A helix flanked by loops poses an awkward chemical problem. Its surface mixes charged, polar and greasy side chains, so a binder must cover the greasy patches while replacing the water it strips from the polar ones. Here the binder is a nanobody, and the target is a glyoxalase/bleomycin resistance/dioxygenase family protein from Mageeibacillus indolicus.

Target sequence: MNMKPIVLDAIVLDSPDVRLLTEFYARLLSWKIDFINDETCGRVSSPNGGCKILIQLNKIYERPIWPEQKQSQQQQAHLDFELQNQEEMKIAIQHALGCGATMAKEQFGYNKSKQAYSWVTLIDPVGHPFCFVIW

Starting nanobody: QVQLQESGGGLVQAGGSLRLSCAASGSTSGIFFTGWYRQAPGKEREFVAAILDDGITFYADSVKGRFTISRDNAKNTVYLQMNSLKPEDTAVYYCAVFILTGDFYDYWGQGTQVTVSS

This is the structural model for those sequences.
Amino acid sequence: MNMKPIVLDAIVLDSPDVRLLTEFYARLLSWKIDFINDETCGRVSSPNGGCKILIQLNKIYERPIWPEQKQSQQQQAHLDFELQNQEEMKIAIQHALGCGATMAKEQFGYNKSKQAYSWVTLIDPVGHPFCFVIW
Amino acid sequence: QVQLQESGGGLVQAGGSLRLSCAASGSTSGIFFTGWYRQAPGKEREFVAAILDDGITFYADSVKGRFTISRDNAKNTVYLQMNSLKPEDTAVYYCAVFILTGDFYDYWGQGTQVTVSS
Repeated sequence: MNMKPIVLDAIVLDSPDVRLLTEFYARLLSWKIDFINDETCGRVSSPNGGCKILIQLNKIYERPIWPEQKQSQQQQAHLDFELQNQEEMKIAIQHALGCGATMAKEQFGYNKSKQAYSWVTLIDPVGHPFCFVIW
Repeated sequence: QVQLQESGGGLVQAGGSLRLSCAASGSTSGIFFTGWYRQAPGKEREFVAAILDDGITFYADSVKGRFTISRDNAKNTVYLQMNSLKPEDTAVYYCAVFILTGDFYDYWGQGTQVTVSS
């Protein structure tokens, strides 16, 4: 019996406040909210399809620390959102800050040979790092 | 280094207006946007408004249509015109500038109190 290819349906993020983070990613990405179910689970999806983002309640949530530090809650994965150029990057950063993100204090994405950012790291309202990237 | 000085806060009745100013001095090259934030007692600091280096502005939903951010480049000063003030606008208002020229740097003012009475 051969297994058919399995679809990656969603990435799931923990949050102490499901509505807050679900609404954040919907605004950040111009995605739709599929549901927010009794404040325990939320989902956003792109109008163009693809992998979804789910938000899952964690009542004992501890905010991750980034960049990593020993004996602290470390992020184990993060999301990259692709942009096309540096002007779009500036607009996206401002938009993300207006949605409730913060800039990560340390930025490792400056490419000296291109004199441009290949990526910029931000922190979502509950502490997950995410990046805007230009490949 | 950038130093920021806010002014213009005070006590005002609901429906009234105030204009906040944020004067920047020091090494101001590399600022890509300037923003206003506010913090009420017992609450987290929240975004209010921002202006990009190219003049594009954006606003929190709670203040759209009532607040206007603007900039006077000759004075290195950013303004927040606050109209139709509500008691819910009561907070300490902070000006911040953001510089992204290698590492990220943010500089914040000391804050100015806005109190809106009913």

Every structure and outcome here is a computed prediction, not a laboratory measurement. Numbering runs sequentially along each chain rather than by an antibody scheme. Each mutant is built on the best design so far and compared with it.

The first mutant is p.Gly102Asn, in the binder's CDR3 loop. The starting design has no reliable placement on the target, so Gly102 has no assignable partners. The predicted outcome is a loss of binding. The mutant's placement is also uncertain, leaving no contacts to explain it.

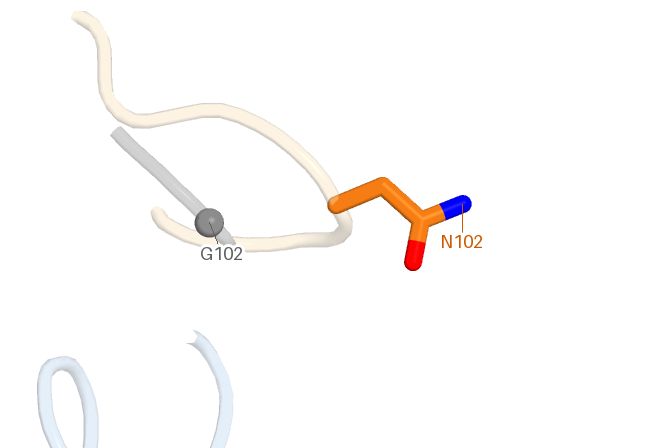
The p.Gly102Asn site, with the old binder overlaid on the new pose, old residue in gray and new in orange; target residues, otherwise blue, are too distant to draw. These views use one predicted model apiece and draw its polar contacts as dashes; the description keeps to bonds found in a majority of the models.

Next, p.Leu52Lys + p.Asp103Ser adds a positive charge to CDR2 and removes a negative one from CDR3, at positions without known partners. This form is predicted to perform worse than the start. It never settles on the target, so the cause is unclear.

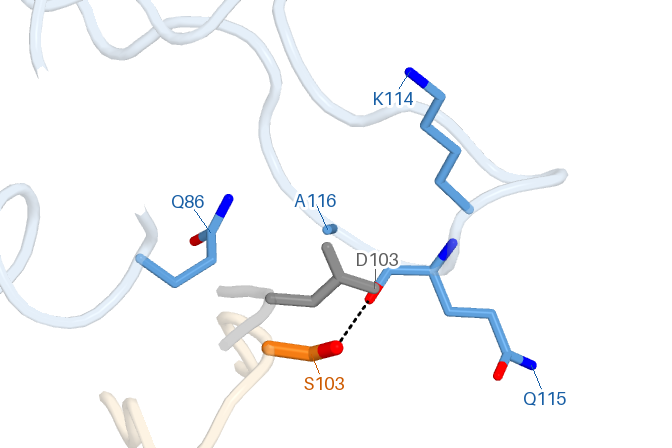
An overlay of p.Asp103Ser with target Gln86, Lys114, Gln115 and Ala116.

With p.Asp106Ser, which removes another CDR3 acid lacking defined contacts, the binder's modelled hold loosens. No trustworthy interface emerges to say why.

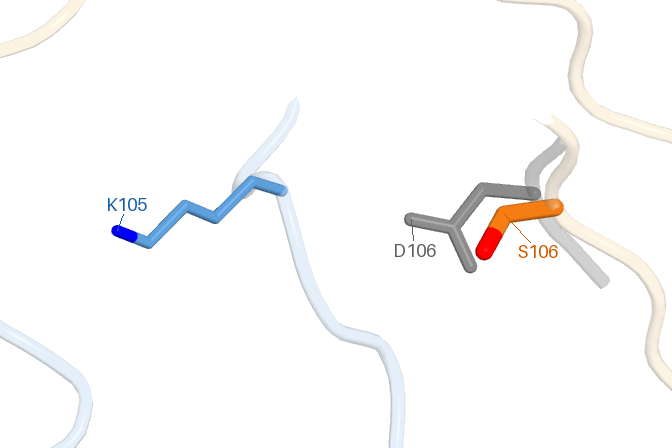
An overlay of p.Asp106Ser with target Lys105.

Adding an acid instead, p.Thr101Asp replaces a CDR3 threonine whose partners are equally unknown. It leaves the predicted hold looser, and the docking remains unresolved.

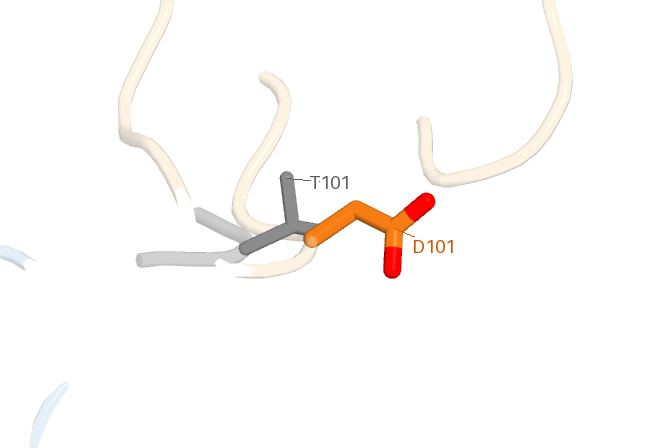
An overlay of p.Thr101Asp, with no target residue near enough to draw.

The pair p.Asp54Pro + p.Phe104Lys replaces a CDR2 acid and a CDR3 aromatic ring, neither reliably placed. When it is applied, contact with the target is expected to weaken. Again there is no dependable geometry to interpret, and the starting design stays.

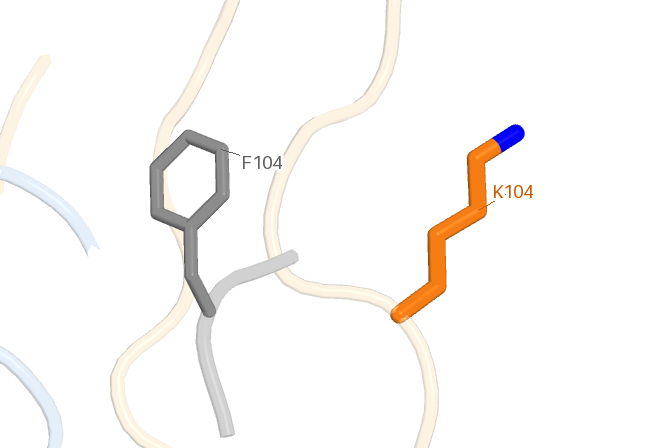
An overlay of p.Phe104Lys, with no target residue within drawing range.

Mutant p.Phe32Tyr + p.Leu52Ser changes two hydrophobic residues without assigned contacts, in CDR1 and CDR2. Predicted binding is enhanced, and both substitutions carry forward. The binder now has a credible position: Tyr32 rests against Lys90 and Ile93 of the target helix, while Ser52 grazes Lys90. A smaller residue at 52 may let the helix approach, though this mutant alone cannot divide the credit.

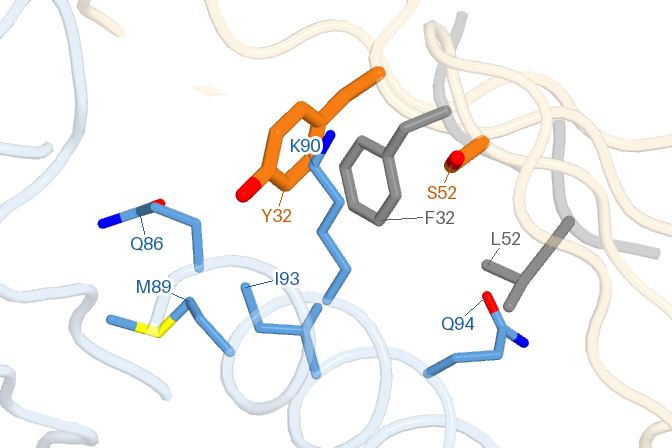
The p.Phe32Tyr + p.Leu52Ser pair with target Gln86, Met89, Lys90, Ile93 and Gln94.

In CDR3, p.Asp103Asn + p.Phe104Gly alters two neighbours. Asp103 skims target Lys105, Glu106 and Gln107, while Phe104 lies against target Met103 and shares a backbone hydrogen bond with Lys105. The predicted outcome is a large loss of binding. The defined placement disappears, plausibly because glycine removes the ring and slackens the loop, although Asn103 may contribute.

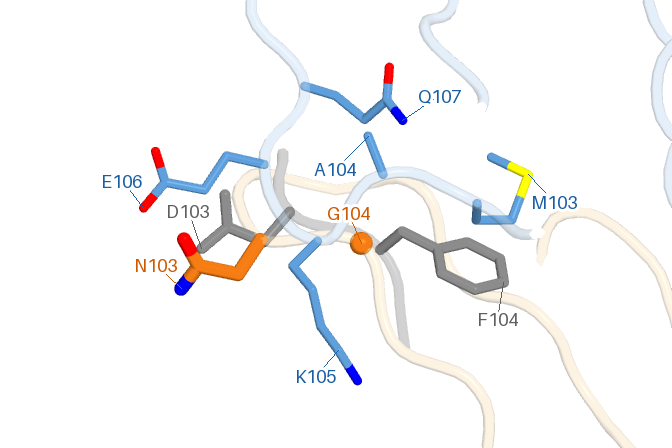
The p.Asp103Asn + p.Phe104Gly pair with the target loop from Met103 to Gln107.

The substitution p.Phe33Tyr adds a hydroxyl to a CDR1 ring that presses on target Lys90 and Ile93. This form is predicted to perform worse than the best design so far. Its docking becomes uncertain, perhaps because the hydroxyl finds neither room nor a partner against the helix.

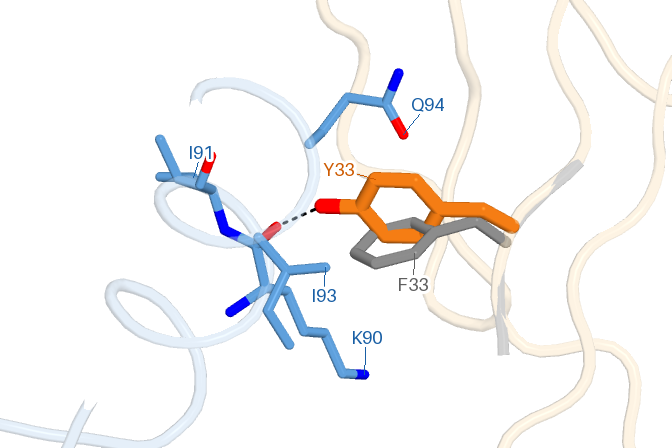
The p.Phe33Tyr site with target Lys90, Ile91, Ile93 and Gln94.

With p.Asp103Glu, lengthening the acid that skims target Lys105 through Gln107, the modelled hold tightens, and the substitution is kept. Glu103 sits near target Glu106, a like charge that should repel it, so the contacts do not explain the gain.

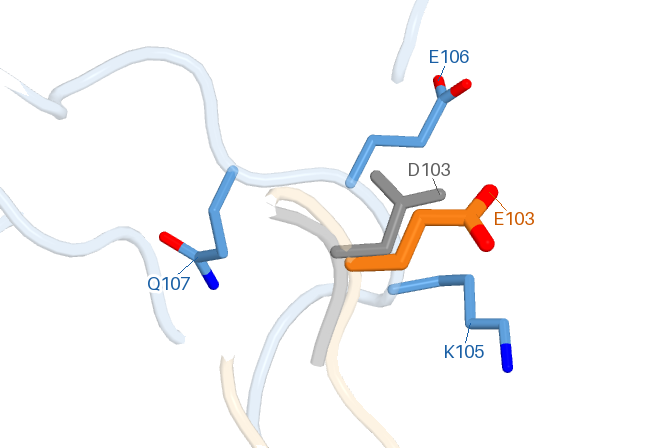
The p.Asp103Glu site with target Lys105, Glu106 and Gln107.

In CDR2, p.Ala50Asn replaces a methyl group that only brushes target Gln94. It leaves the predicted hold much tighter and joins the design. Asn50 nestles against Gln94, hydrogen bonding to both its side chain and its backbone. An amide can donate and accept hydrogen bonds, which probably makes it a good match for glutamine.

The binder also shifts. Its Phe33 reaches target Leu97, framework Phe47 meets Gly98, and Ile56 gains a backbone hydrogen bond with Gln94. In exchange, binder Tyr32, Asp54 and Ile56 give up packing against Ile93, Lys90 and Glu87, respectively.

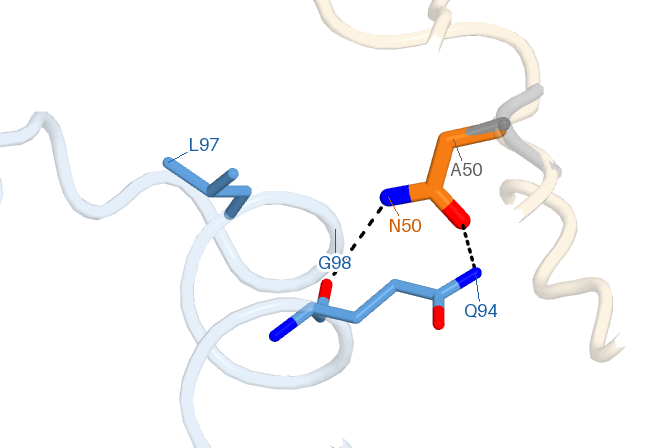
An overlay of p.Ala50Asn with target Gln94, Leu97 and Gly98.

The pair p.Asn50Ala + p.Ser52Leu restores two starting residues, removing the amide bonded to target Gln94 and the serine lightly touching Lys90 and Gln94. When it is applied, contact is expected to weaken sharply. No reliable placement survives. An earlier design docked with Ala50 and differed from this one only by having Ser52, which suggests that leucine's bulk obstructs the helix.

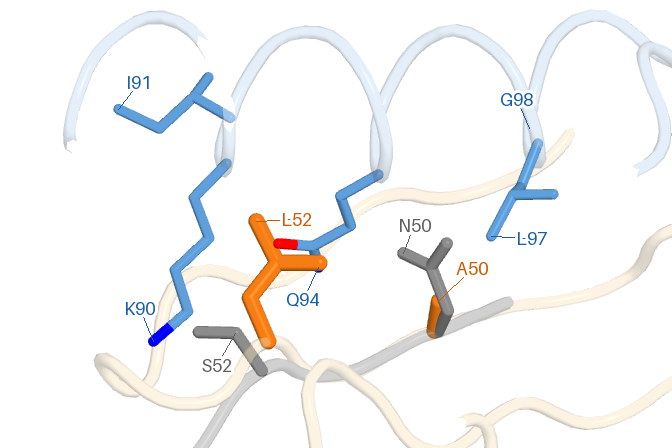
The p.Asn50Ala + p.Ser52Leu mutant laid onto the earlier pose, with target Lys90, Ile91, Gln94, Leu97 and Gly98.

Mutant p.Asp53Glu extends a CDR2 acid that forms a salt bridge with target Lys90. Predicted binding is diminished. Glu53 keeps the bridge and leans on the lysine, and binder Phe98 picks up target Met103. However, binder Phe33 loses Lys90, and Thr101 loses its backbone hydrogen bond with target Tyr117. The extra length may nudge the interface out of register.

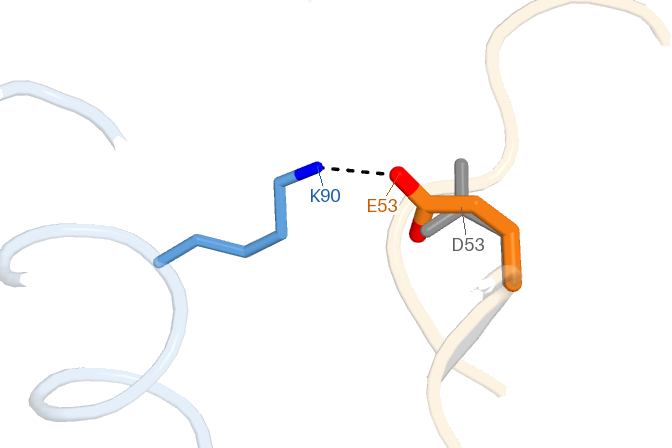
The p.Asp53Glu site with target Lys90.

Next door, p.Asp54Ser removes the other acid bridging to target Lys90. The computed outcome is a loss of binding. Ser54 finds no lasting partner, and binder Phe104 slips off target Lys105. A neutral hydroxyl apparently cannot replace the charge pairing.

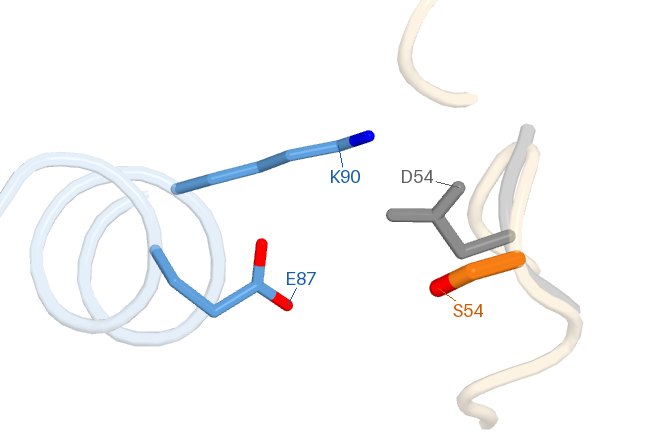
The p.Asp54Ser site with target Glu87 and Lys90.

The pair p.Ser52Pro + p.Ile56Tyr replaces the serine beside target Lys90 and Gln94, and an isoleucine that touches Ile91 and makes a backbone hydrogen bond with Gln94. This form is predicted to perform far worse than the best design so far. Pro52 presses on Lys90 and Gln94, while Tyr56 keeps the backbone bond but loses Ile91.

New contacts appear elsewhere, including a salt bridge from binder Asp61 to target Arg27. Yet binder Phe33 leaves Lys90 and Gln94, and Asn50 loses its bond to the Gln94 backbone. Either substitution could be disturbing these central contacts.

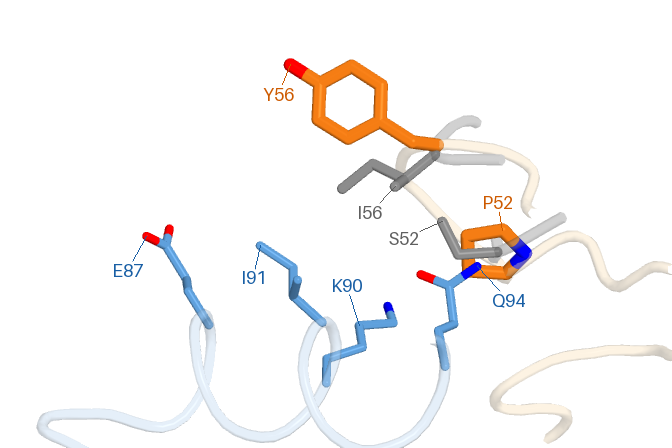
The p.Ser52Pro + p.Ile56Tyr pair with target Glu87, Lys90, Ile91 and Gln94.

With p.Asn50Ser, trading the amide bonded to target Gln94 for a short hydroxyl side chain, the modelled hold loosens greatly. Ser50 scarcely reaches Gln94, and binder Thr101 loses its bond with target Tyr117. The packing that Tyr32, Asp54 and Ile56 made in the Ala50 design returns. Serine, like alanine, seems too short to secure the shifted position.

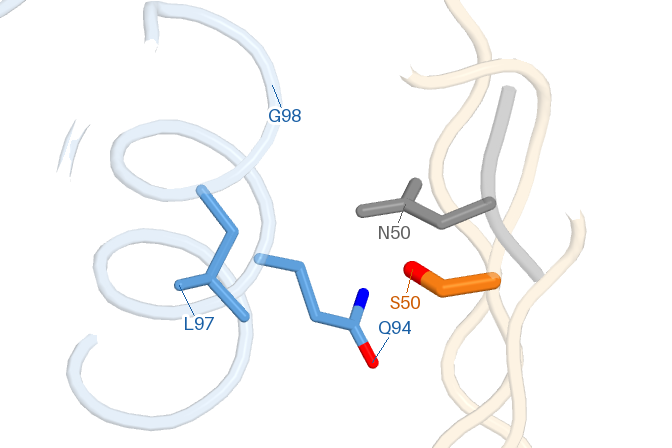
The p.Asn50Ser site with target Gln94, Leu97 and Gly98.

The best design overall is p.Phe32Tyr + p.Ala50Asn + p.Leu52Ser + p.Asp103Glu. Its interface is confidently modelled, and it is predicted to bind far better than the start.

Final sequence: QVQLQESGGGLVQAGGSLRLSCAASGSTSGIYFTGWYRQAPGKEREFVANISDDGITFYADSVKGRFTISRDNAKNTVYLQMNSLKPEDTAVYYCAVFILTGEFYDYWGQGTQVTVSS

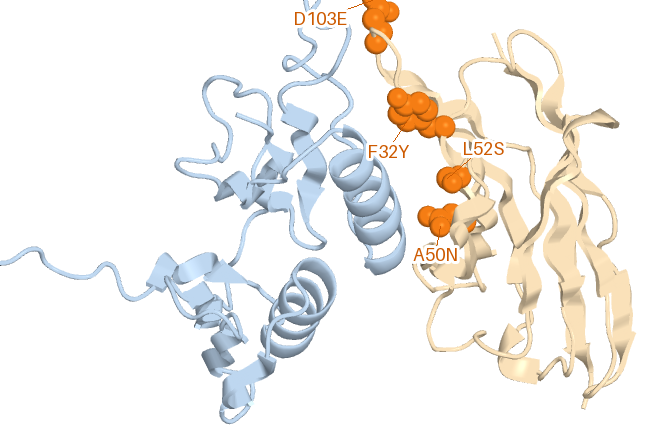
The whole final complex, with the target pale blue, the binder pale orange and the changed side chains as orange spheres.

For this target, the predictions favor a binder anchored on the helix. They favor asparagine at binder position 50 to hydrogen bond with target Gln94, aspartates at 53 and 54 to pair with Lys90, and a small residue such as serine at 52. Around these, binder Tyr32, Phe33, Phe47, Ile56, Phe58 and Phe98 supply aromatic and aliphatic packing along the helix.

In CDR3, the favored design sets hydrophobic Leu100 and Phe104 against target Met103, with backbone hydrogen bonds linking Thr101 and Gly102 to target Tyr117. Glutamate is preferred to aspartate at binder position 103, for reasons that remain unclear.

The predictions argue against shortening residue 50, adding a hydroxyl to Phe33, lengthening Asp53 or neutralizing Asp54. Less directly, since the evidence comes from paired substitutions, they also discourage leucine or proline at 52, tyrosine at 56 and losing the ring at 104.